The target is a bacterial RidA family protein.

Target sequence: MGAYASYSRAVKLKDRILVSGTTATHDDHVIGGSDVKAQTYFIIDKIETSIKSLGGSLKDVIRTRVFIKNLSDWELIAKIHGERFKNIMPTNTLVQVAGLIGDDYLVEIEAEAVIEK

Starting minibinder sequence: SEAERPARLLREYLPLEGDSAPVTVPARRYAGDRAPPGWVATVRFVRTDKGVFVSVFSRPADPAPVGDDADVLEARLLTADELRALLRRVAGIR

Predicted structure:
Amino acid sequence: MGAYASYSRAVKLKDRILVSGTTATHDDHVIGGSDVKAQTYFIIDKIETSIKSLGGSLKDVIRTRVFIKNLSDWELIAKIHGERFKNIMPTNTLVQVAGLIGDDYLVEIEAEAVIEK
Amino acid sequence: SEAERPARLLREYLPLEGDSAPVTVPARRYAGDRAPPGWVATVRFVRTDKGVFVSVFSRPADPAPVGDDADVLEARLLTADELRALLRRVAGIR
Repeated sequence: MGAYASYSRAVKLKDRILVSGTTATHDDHVIGGSDVKAQTYFIIDKIETSIKSLGGSLKDVIRTRVFIKNLSDWELIAKIHGERFKNIMPTNTLVQVAGLIGDDYLVEIEAEAVIEK
Repeated sequence: SEAERPARLLREYLPLEGDSAPVTVPARRYAGDRAPPGWVATVRFVRTDKGVFVSVFSRPADPAPVGDDADVLEARLLTADELRALLRRVAGIR
């Protein structure tokens, strides 16, 4: 998707890292299938890995935005977010959207991080 | 049940934070000599209603100047036998 639409998965500019909206995609497959819990854990791991590859860590995340397909999933997704960002406390938006790109995606998350010196 | 047996096995060997626990190892411990030196693999075990889901991300230990994808080496449900084998490899159980 990035090459088609001319975007990066993540970029670092000075101490700031921006991670594009991330779904449970790998090799054109939906990781976790219809399991919103599996999708959400995978997404956060993918975001974390991108941040670590740029020299940050999950503790550096200051903002997450979470876009969900089905509003009824909000509590489960929020619980997983709470687990993974325990003691990190980023700002958060969680909203239902009319659709994600691909019928089987249930969750998309973007993140911003700032590496403190 | 098929979901319950892997979940019990996972609890036996790893403390979970909520429904998951990560283990980070040198990538060679996960993938053997096929893995490049200086890479790490993070294995996350996730308890789900259908059993234990595992994802494995690898990356160079040193940061890159551009944010390319880390490799996803595995992402699927495991049977109890597969889970035990993976725990032996990455968590040091016997």

All the structures and binding effects described here are model predictions, and none is an experimental finding.

## Candidate 1: E17L/R44W

We begin with E17L/R44W in the binder, and predicted binding is weaker. In the starting design, loop residue E17 rests against the target's E83. R44, on the binder's second strand, lies against the target's helical residues Y41, D45 and R84, forming a salt bridge with D45. With both replaced, the model cannot place the binder reliably. Losing that bridge is a plausible cause, though we cannot separate the two mutations. We keep the starting design.

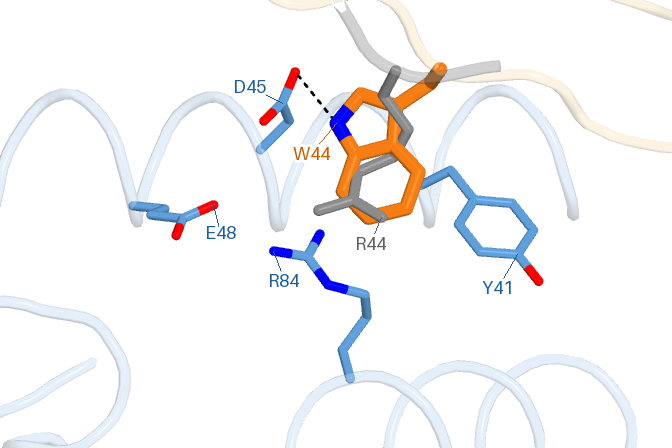
R44W is shown near the target's Y41, D45, E48 and R84, with the old side chain gray, the new one orange and target residues blue. These views use one predicted model apiece and draw its polar contacts as dashes; the text counts only contacts that most of the models share.

## Candidate 2: R47L/V66A

Next comes R47L/V66A, which is expected to help. Position 47, on the binder's second strand, only grazes the target's K37 as either arginine or leucine. Loop position 66 has no consistent partner before or after. So the contacts don't explain the gain, but both mutations go forward in the best design so far.

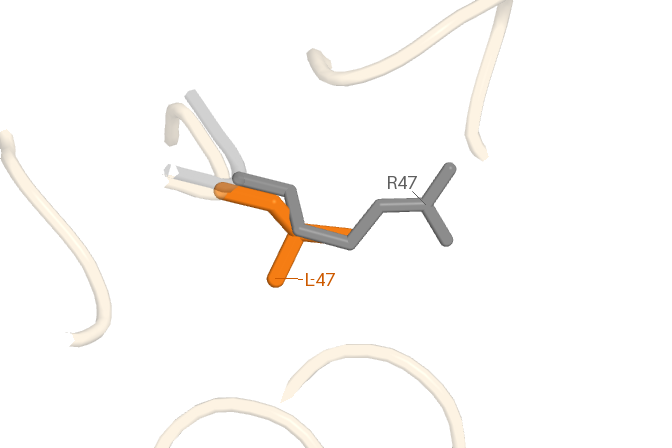
Here is the binder's R47L, with no target residue near enough to be drawn.

## Candidate 3: E17D/R44M

With E17D/R44M, the modelled interaction gets much weaker. Aspartate shortens a binder side chain that only brushes the target's E83 and K86. Methionine keeps much of arginine's length but has no charge to offer the target's D45, which may be why no dependable binding arrangement emerges. Neither mutation stays.

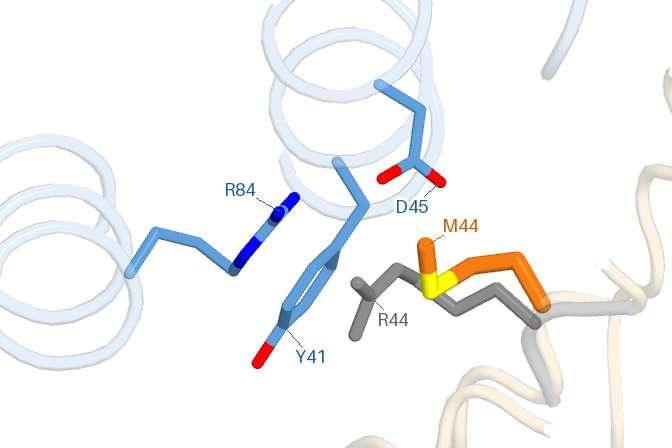
R44M is laid onto the earlier design's pose, beside the target's Y41, D45 and R84.

## Candidate 4: L47N/A75R

Now take L47N/A75R: predicted binding is far weaker. The binder's L47 hardly reaches the target's K37, while A75, on the fourth strand, sits against the target's loop residue I31. A long, charged arginine may fit poorly beside that hydrophobic side chain. But the candidate's placement is uncertain, and asparagine could share the blame. We drop both.

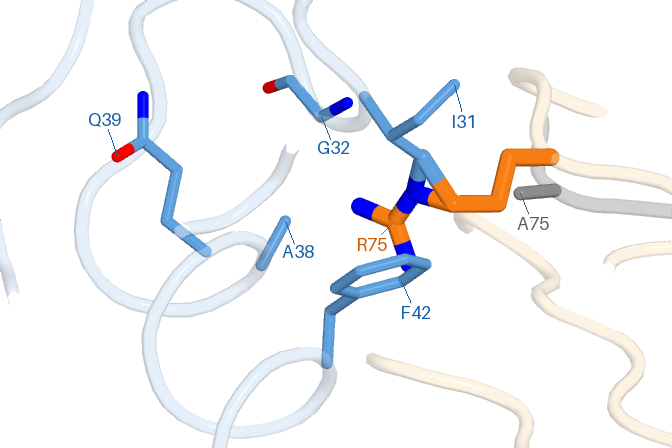
A75R appears with the target's I31, G32, A38, Q39 and F42.

## Candidate 5: R44Q/V46A

R44Q/V46A leaves predicted binding about the same. Glutamine gives up arginine's contacts with the target's Y41 and positively charged R84, but still meets D45, now through a hydrogen bond. Along the same binder strand, the smaller A46 keeps the target's Y41 and loses K37.

Elsewhere, the binder's E17 gains a salt bridge to the target's K86, and its S20 and T48 gain hydrogen bonds to the target's E83 and D35. A neutral hydrogen bond donor may therefore be enough at 44, although these other contacts could be compensating. The best design so far is unchanged.

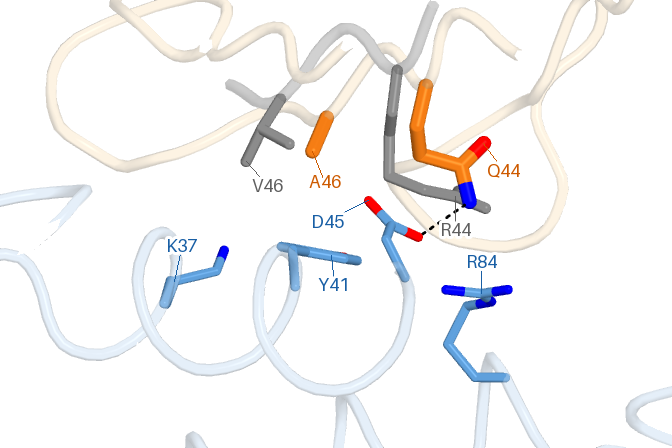
R44Q/V46A is shown with the target's K37, Y41, D45 and R84.

## Candidate 6: E17Y/R44E

The pair E17Y/R44E is expected to hurt a great deal. Tyrosine replaces a glutamate with only glancing contacts, while binder position 44 reverses its charge beside the target's D45. The model settles on no convincing complex. Repulsion where there was a salt bridge is a reasonable inference, and we carry neither mutation forward.

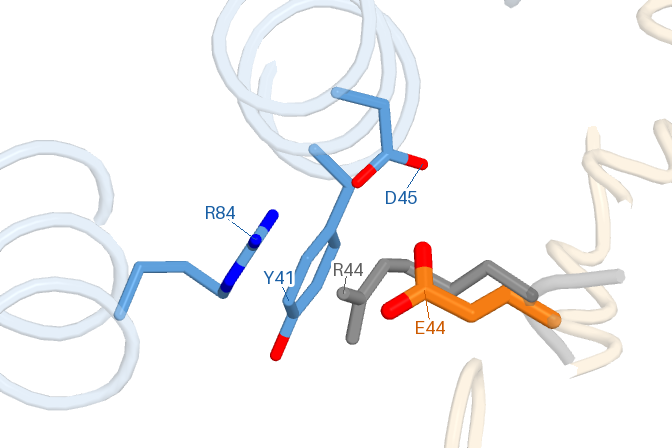
This view shows R44E and the target's Y41, D45 and R84.

## Candidate 7: R44I/D68E

What about R44I/D68E? The modelled interaction gets far weaker. The binder's loop residue D68 has no lasting contact with the target, so suspicion falls on isoleucine, whose side chain can neither hydrogen bond nor pair by charge with the target's D45. There is no trustworthy pose to check that against, and the pair is set aside.

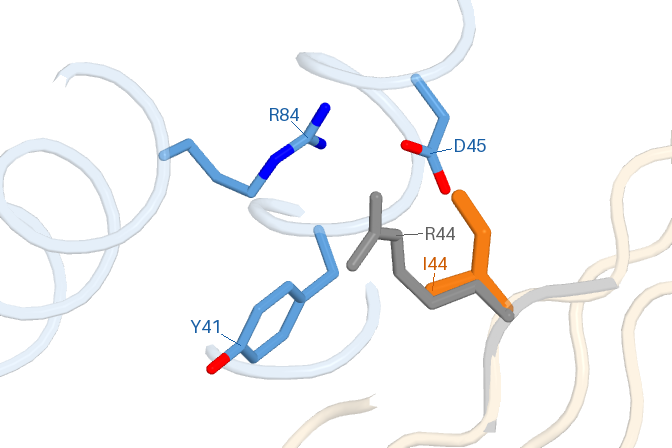
R44I is superimposed on the earlier design's pose, near the target's Y41, D45 and R84.

## Candidate 8: S20F/S55N

For S20F/S55N, predicted binding is weaker. On the binder's first strand, S20 touches the target's Y41 and hydrogen bonds to E83. Phenylalanine lies against both and against the target's R84, but gives up the bond. On the third strand, N55 keeps serine's contact with the target's F42 and adds a hydrogen bond to D45.

Meanwhile, the binder's R44 leaves the target's R84 and bridges to E48, and the binder's T48 loses the target's D35. The new contacts apparently don't repay what is disturbed, so both serines stay.

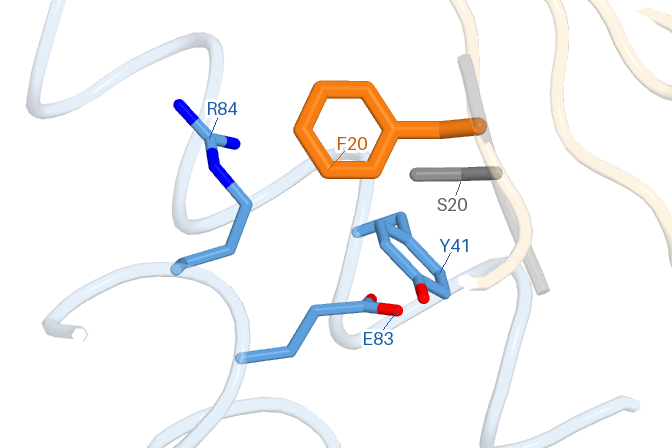
S20F is drawn beside the target's Y41, E83 and R84.

## Candidate 9: T48Y/G67N

T48Y/G67N is expected to hurt. Both sit in binder loops. Tyrosine keeps the target's D35 and adds K37, while the binder's V46 loses that same lysine. Position 67 goes from skimming the target's S53 and L54 to skimming R9, A10 and L54. Perhaps the loop misses glycine's flexibility, but the contacts give no clear answer. We keep neither.

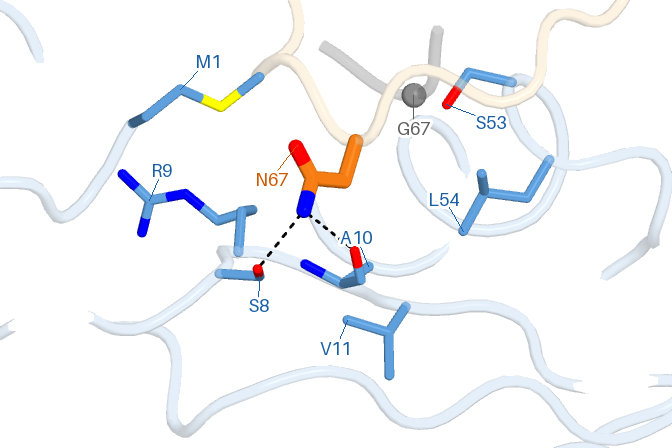
G67N appears among target residues including R9, A10, S53 and L54.

## Candidate 10: E17D/R44L

With E17D/R44L, predicted binding is much weaker, and the binder has no well-defined position. Leucine, like tryptophan, methionine, glutamate and isoleucine before it, is probably a poor partner for the target's D45. Only the glutamine candidate has held level, which suggests that binder position 44 needs a flexible hydrogen bond donor, though every test includes a second mutation. E17 and R44 remain.

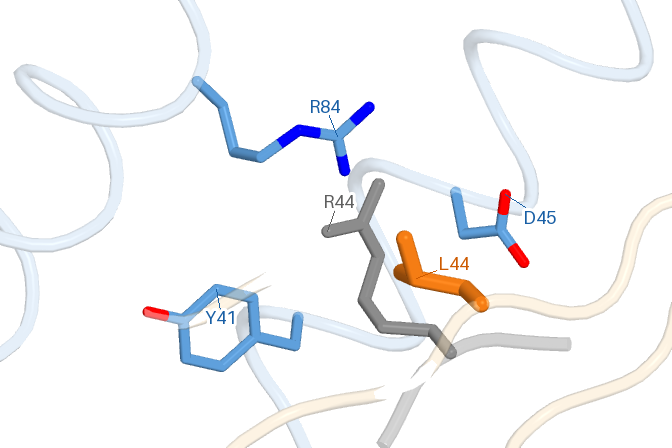
R44L is shown alongside the target's Y41, D45 and R84.

## Candidate 11: S55F/D68E

Next is S55F/D68E, and the modelled interaction gets much stronger. Where the binder's S55 touches only the target's F42, phenylalanine spreads across Y41, F42 and D45. A broad ring plausibly suits this aromatic stretch of helix, covering surface that serine cannot reach.

The gain comes even though the binder's S20 loses its hydrogen bond to the target's E83, and its V46 loses the target's K37. Position 68 still has no regular partner, so F55 is the likelier contributor, but it isn't tested alone. Both mutations join the best design so far.

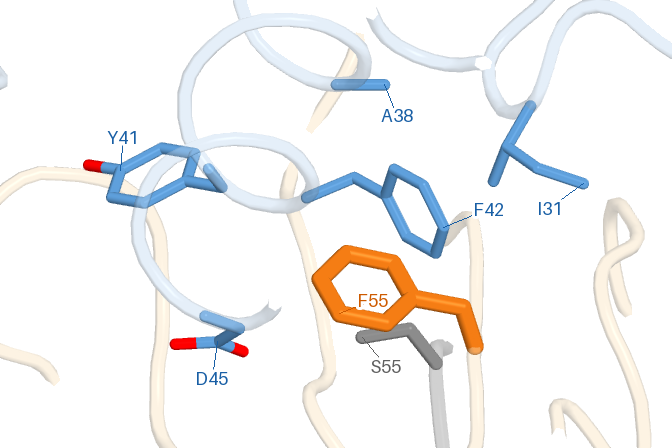
S55F is seen with the target's I31, A38, Y41, F42 and D45.

## Candidate 12: T48P/A66V

T48P/A66V is expected to hurt badly. Beforehand, the binder's T48 leans on the target's D35, and its A66 lightly touches the target's S53 and L54. Afterward, the docking is too uncertain to read. Proline may distort the loop after the second strand, while A66V undoes half of an earlier favorable pair, so either could matter. Both are discarded.

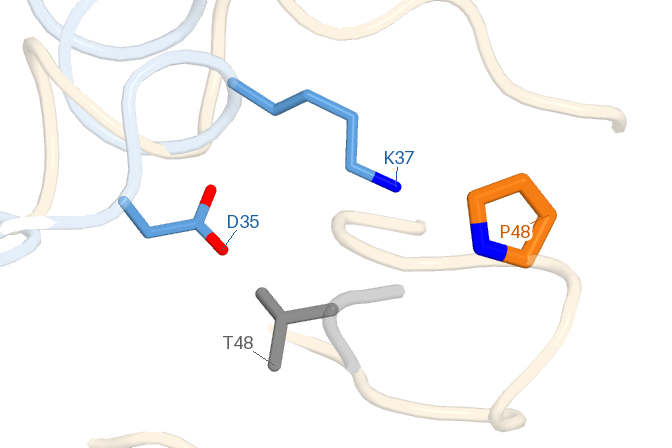
T48P is overlaid on the earlier design's pose, with the target's D35 and K37.

## Candidate 13: E17P/D69N

E17P/D69N makes essentially no difference to predicted binding. Binder position 17 goes from faint contact with the target's Y41 and E83 to faint contact with E83 alone. Position 69 loses a slight touch on the target's S53, and the binder's D19 gains contact with the target's Y41. Removing two loosely engaged charges seems to cost little, but we stay with the best design so far.

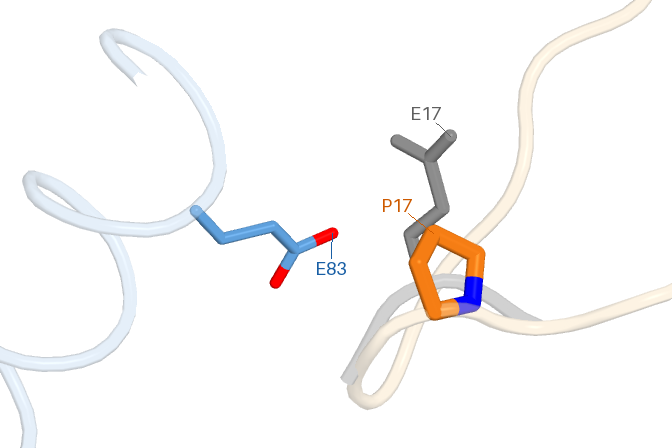
E17P is pictured next to the target's E83.

## Candidate 14: F55V/A66M

Under F55V/A66M, the modelled interaction gets weaker. Valine touches only the target's I31, abandoning Y41, F42 and D45, and methionine finds no stable partner. The binder's R44 and A70 also lose their packing against the target's D45 and T49. Its D71 gains a hydrogen bond to the target's H26, but comes near the like-charged D27. This fits the idea that the ring at 55 helps seat the binder, without isolating it. We retain F55 and A66.

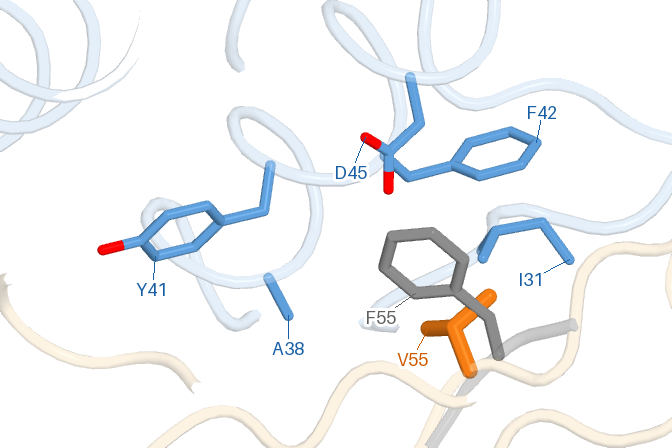
F55V is displayed with the target's I31, A38, Y41, F42 and D45.

## Candidate 15: V46W/A75V

Now consider V46W/A75V, for which predicted binding is far weaker. Both mutations enlarge binder side chains that already meet the target, V46 at Y41 and A75 at I31. Crowding at either site could explain why the model finds no reliable fit. The smaller residues stay.

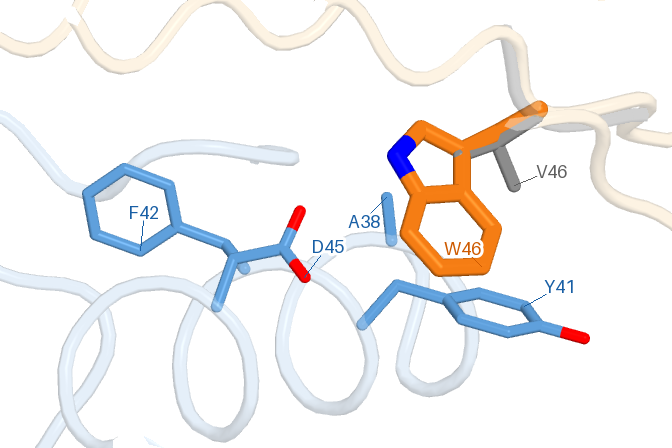
V46W is placed on the earlier design's pose, near the target's A38, Y41, F42 and D45.

## Candidate 16: D69E/A70P

D69E/A70P is expected to help. In the best design so far, the binder's D69 merely grazes the target's S53. The longer glutamate lies against the target's R9 and forms salt bridges with R9 and K46. Next door, proline keeps alanine's contact with the target's T49 and adds R9 and K46, while the binder's P63 picks up the target's L54.

Extra reach and a stiffer loop may work together at this positively charged patch, though we can't divide the credit. Both mutations are carried forward.

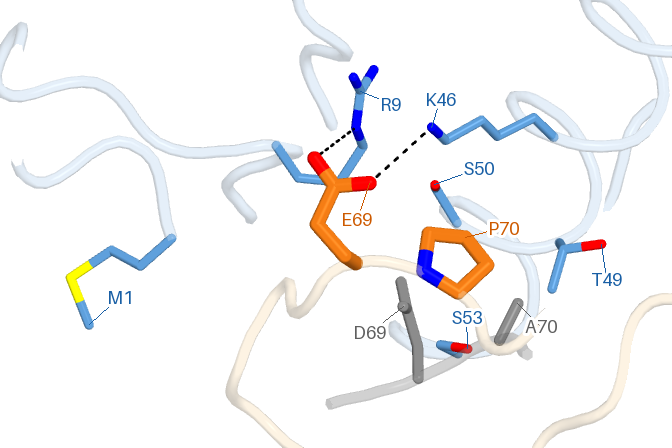
D69E/A70P is shown with target residues including R9, K46, T49 and S53.

## Candidate 17: E17L/V72I

With E17L/V72I, the modelled interaction gets much weaker. On the binder's fourth strand, isoleucine meets the target's H26 and F42 just as valine does. Leucine, however, loses the target's E83, and the nearby binder residue D19 loses its packing and salt bridge with the target's K37, plus its backbone hydrogen bond to Y41.

Since a candidate with proline at 17 holds level, the missing charge alone is an unlikely explanation. Leucine may rearrange the loop, or isoleucine may shift the binder. Neither is kept.

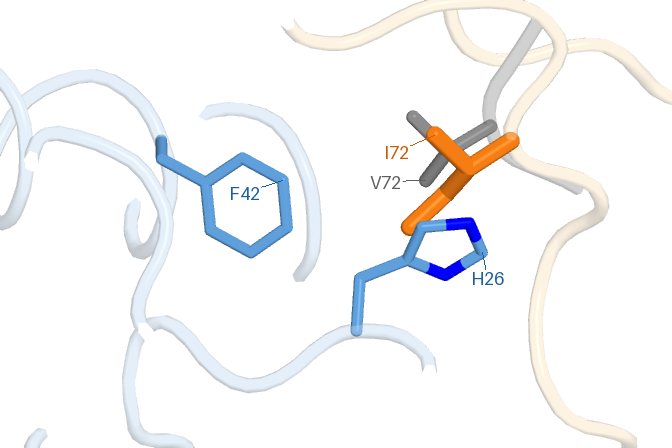
V72I is shown beside the target's H26 and F42.

## The resulting design

The overall best is candidate 16, carrying R47L/S55F/V66A/D68E/D69E/A70P. Its predicted binding is far stronger than the starting design's, and its interface is modelled with confidence.

Final sequence: SEAERPARLLREYLPLEGDSAPVTVPARRYAGDRAPPGWVATVRFVLTDKGVFVFVFSRPADPAPAGEEPDVLEARLLTADELRALLRRVAGIR

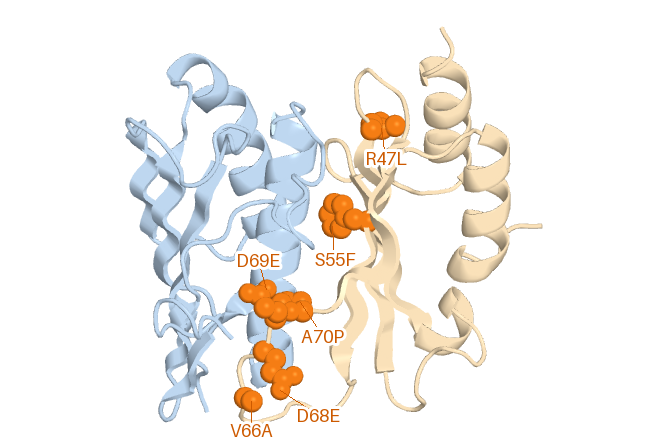
The whole final complex has the target in pale blue and the binder in pale orange, with side chains that differ from the start as orange spheres.

So what does this target want? At the center, the predictions favor aromatic binder residues against the target's helix: F55 on Y41, F42 and D45, beside the unchanged F57, which extends to K46 and T49. They also favor a partner for the target's D45 at binder position 44, with arginine retained and glutamine apparently tolerated.

Around that center, the favored binder has acidic loop residues facing the target's positive charges: D19 at K37, and E69, alongside a rigid P70, at R9 and K46. The binder's hydrophobic V46, F53, V72 and A75 complete the packing around the target's Y41, I31, H26 and F42.

As for what to avoid, remember that these mutations all come in pairs. With that caution, the predictions argue against hydrophobic or acidic residues at binder position 44, a small side chain at 55, extra bulk at 20, 46 or 75, proline or tyrosine at 48, and changes that pull D19 away from the target.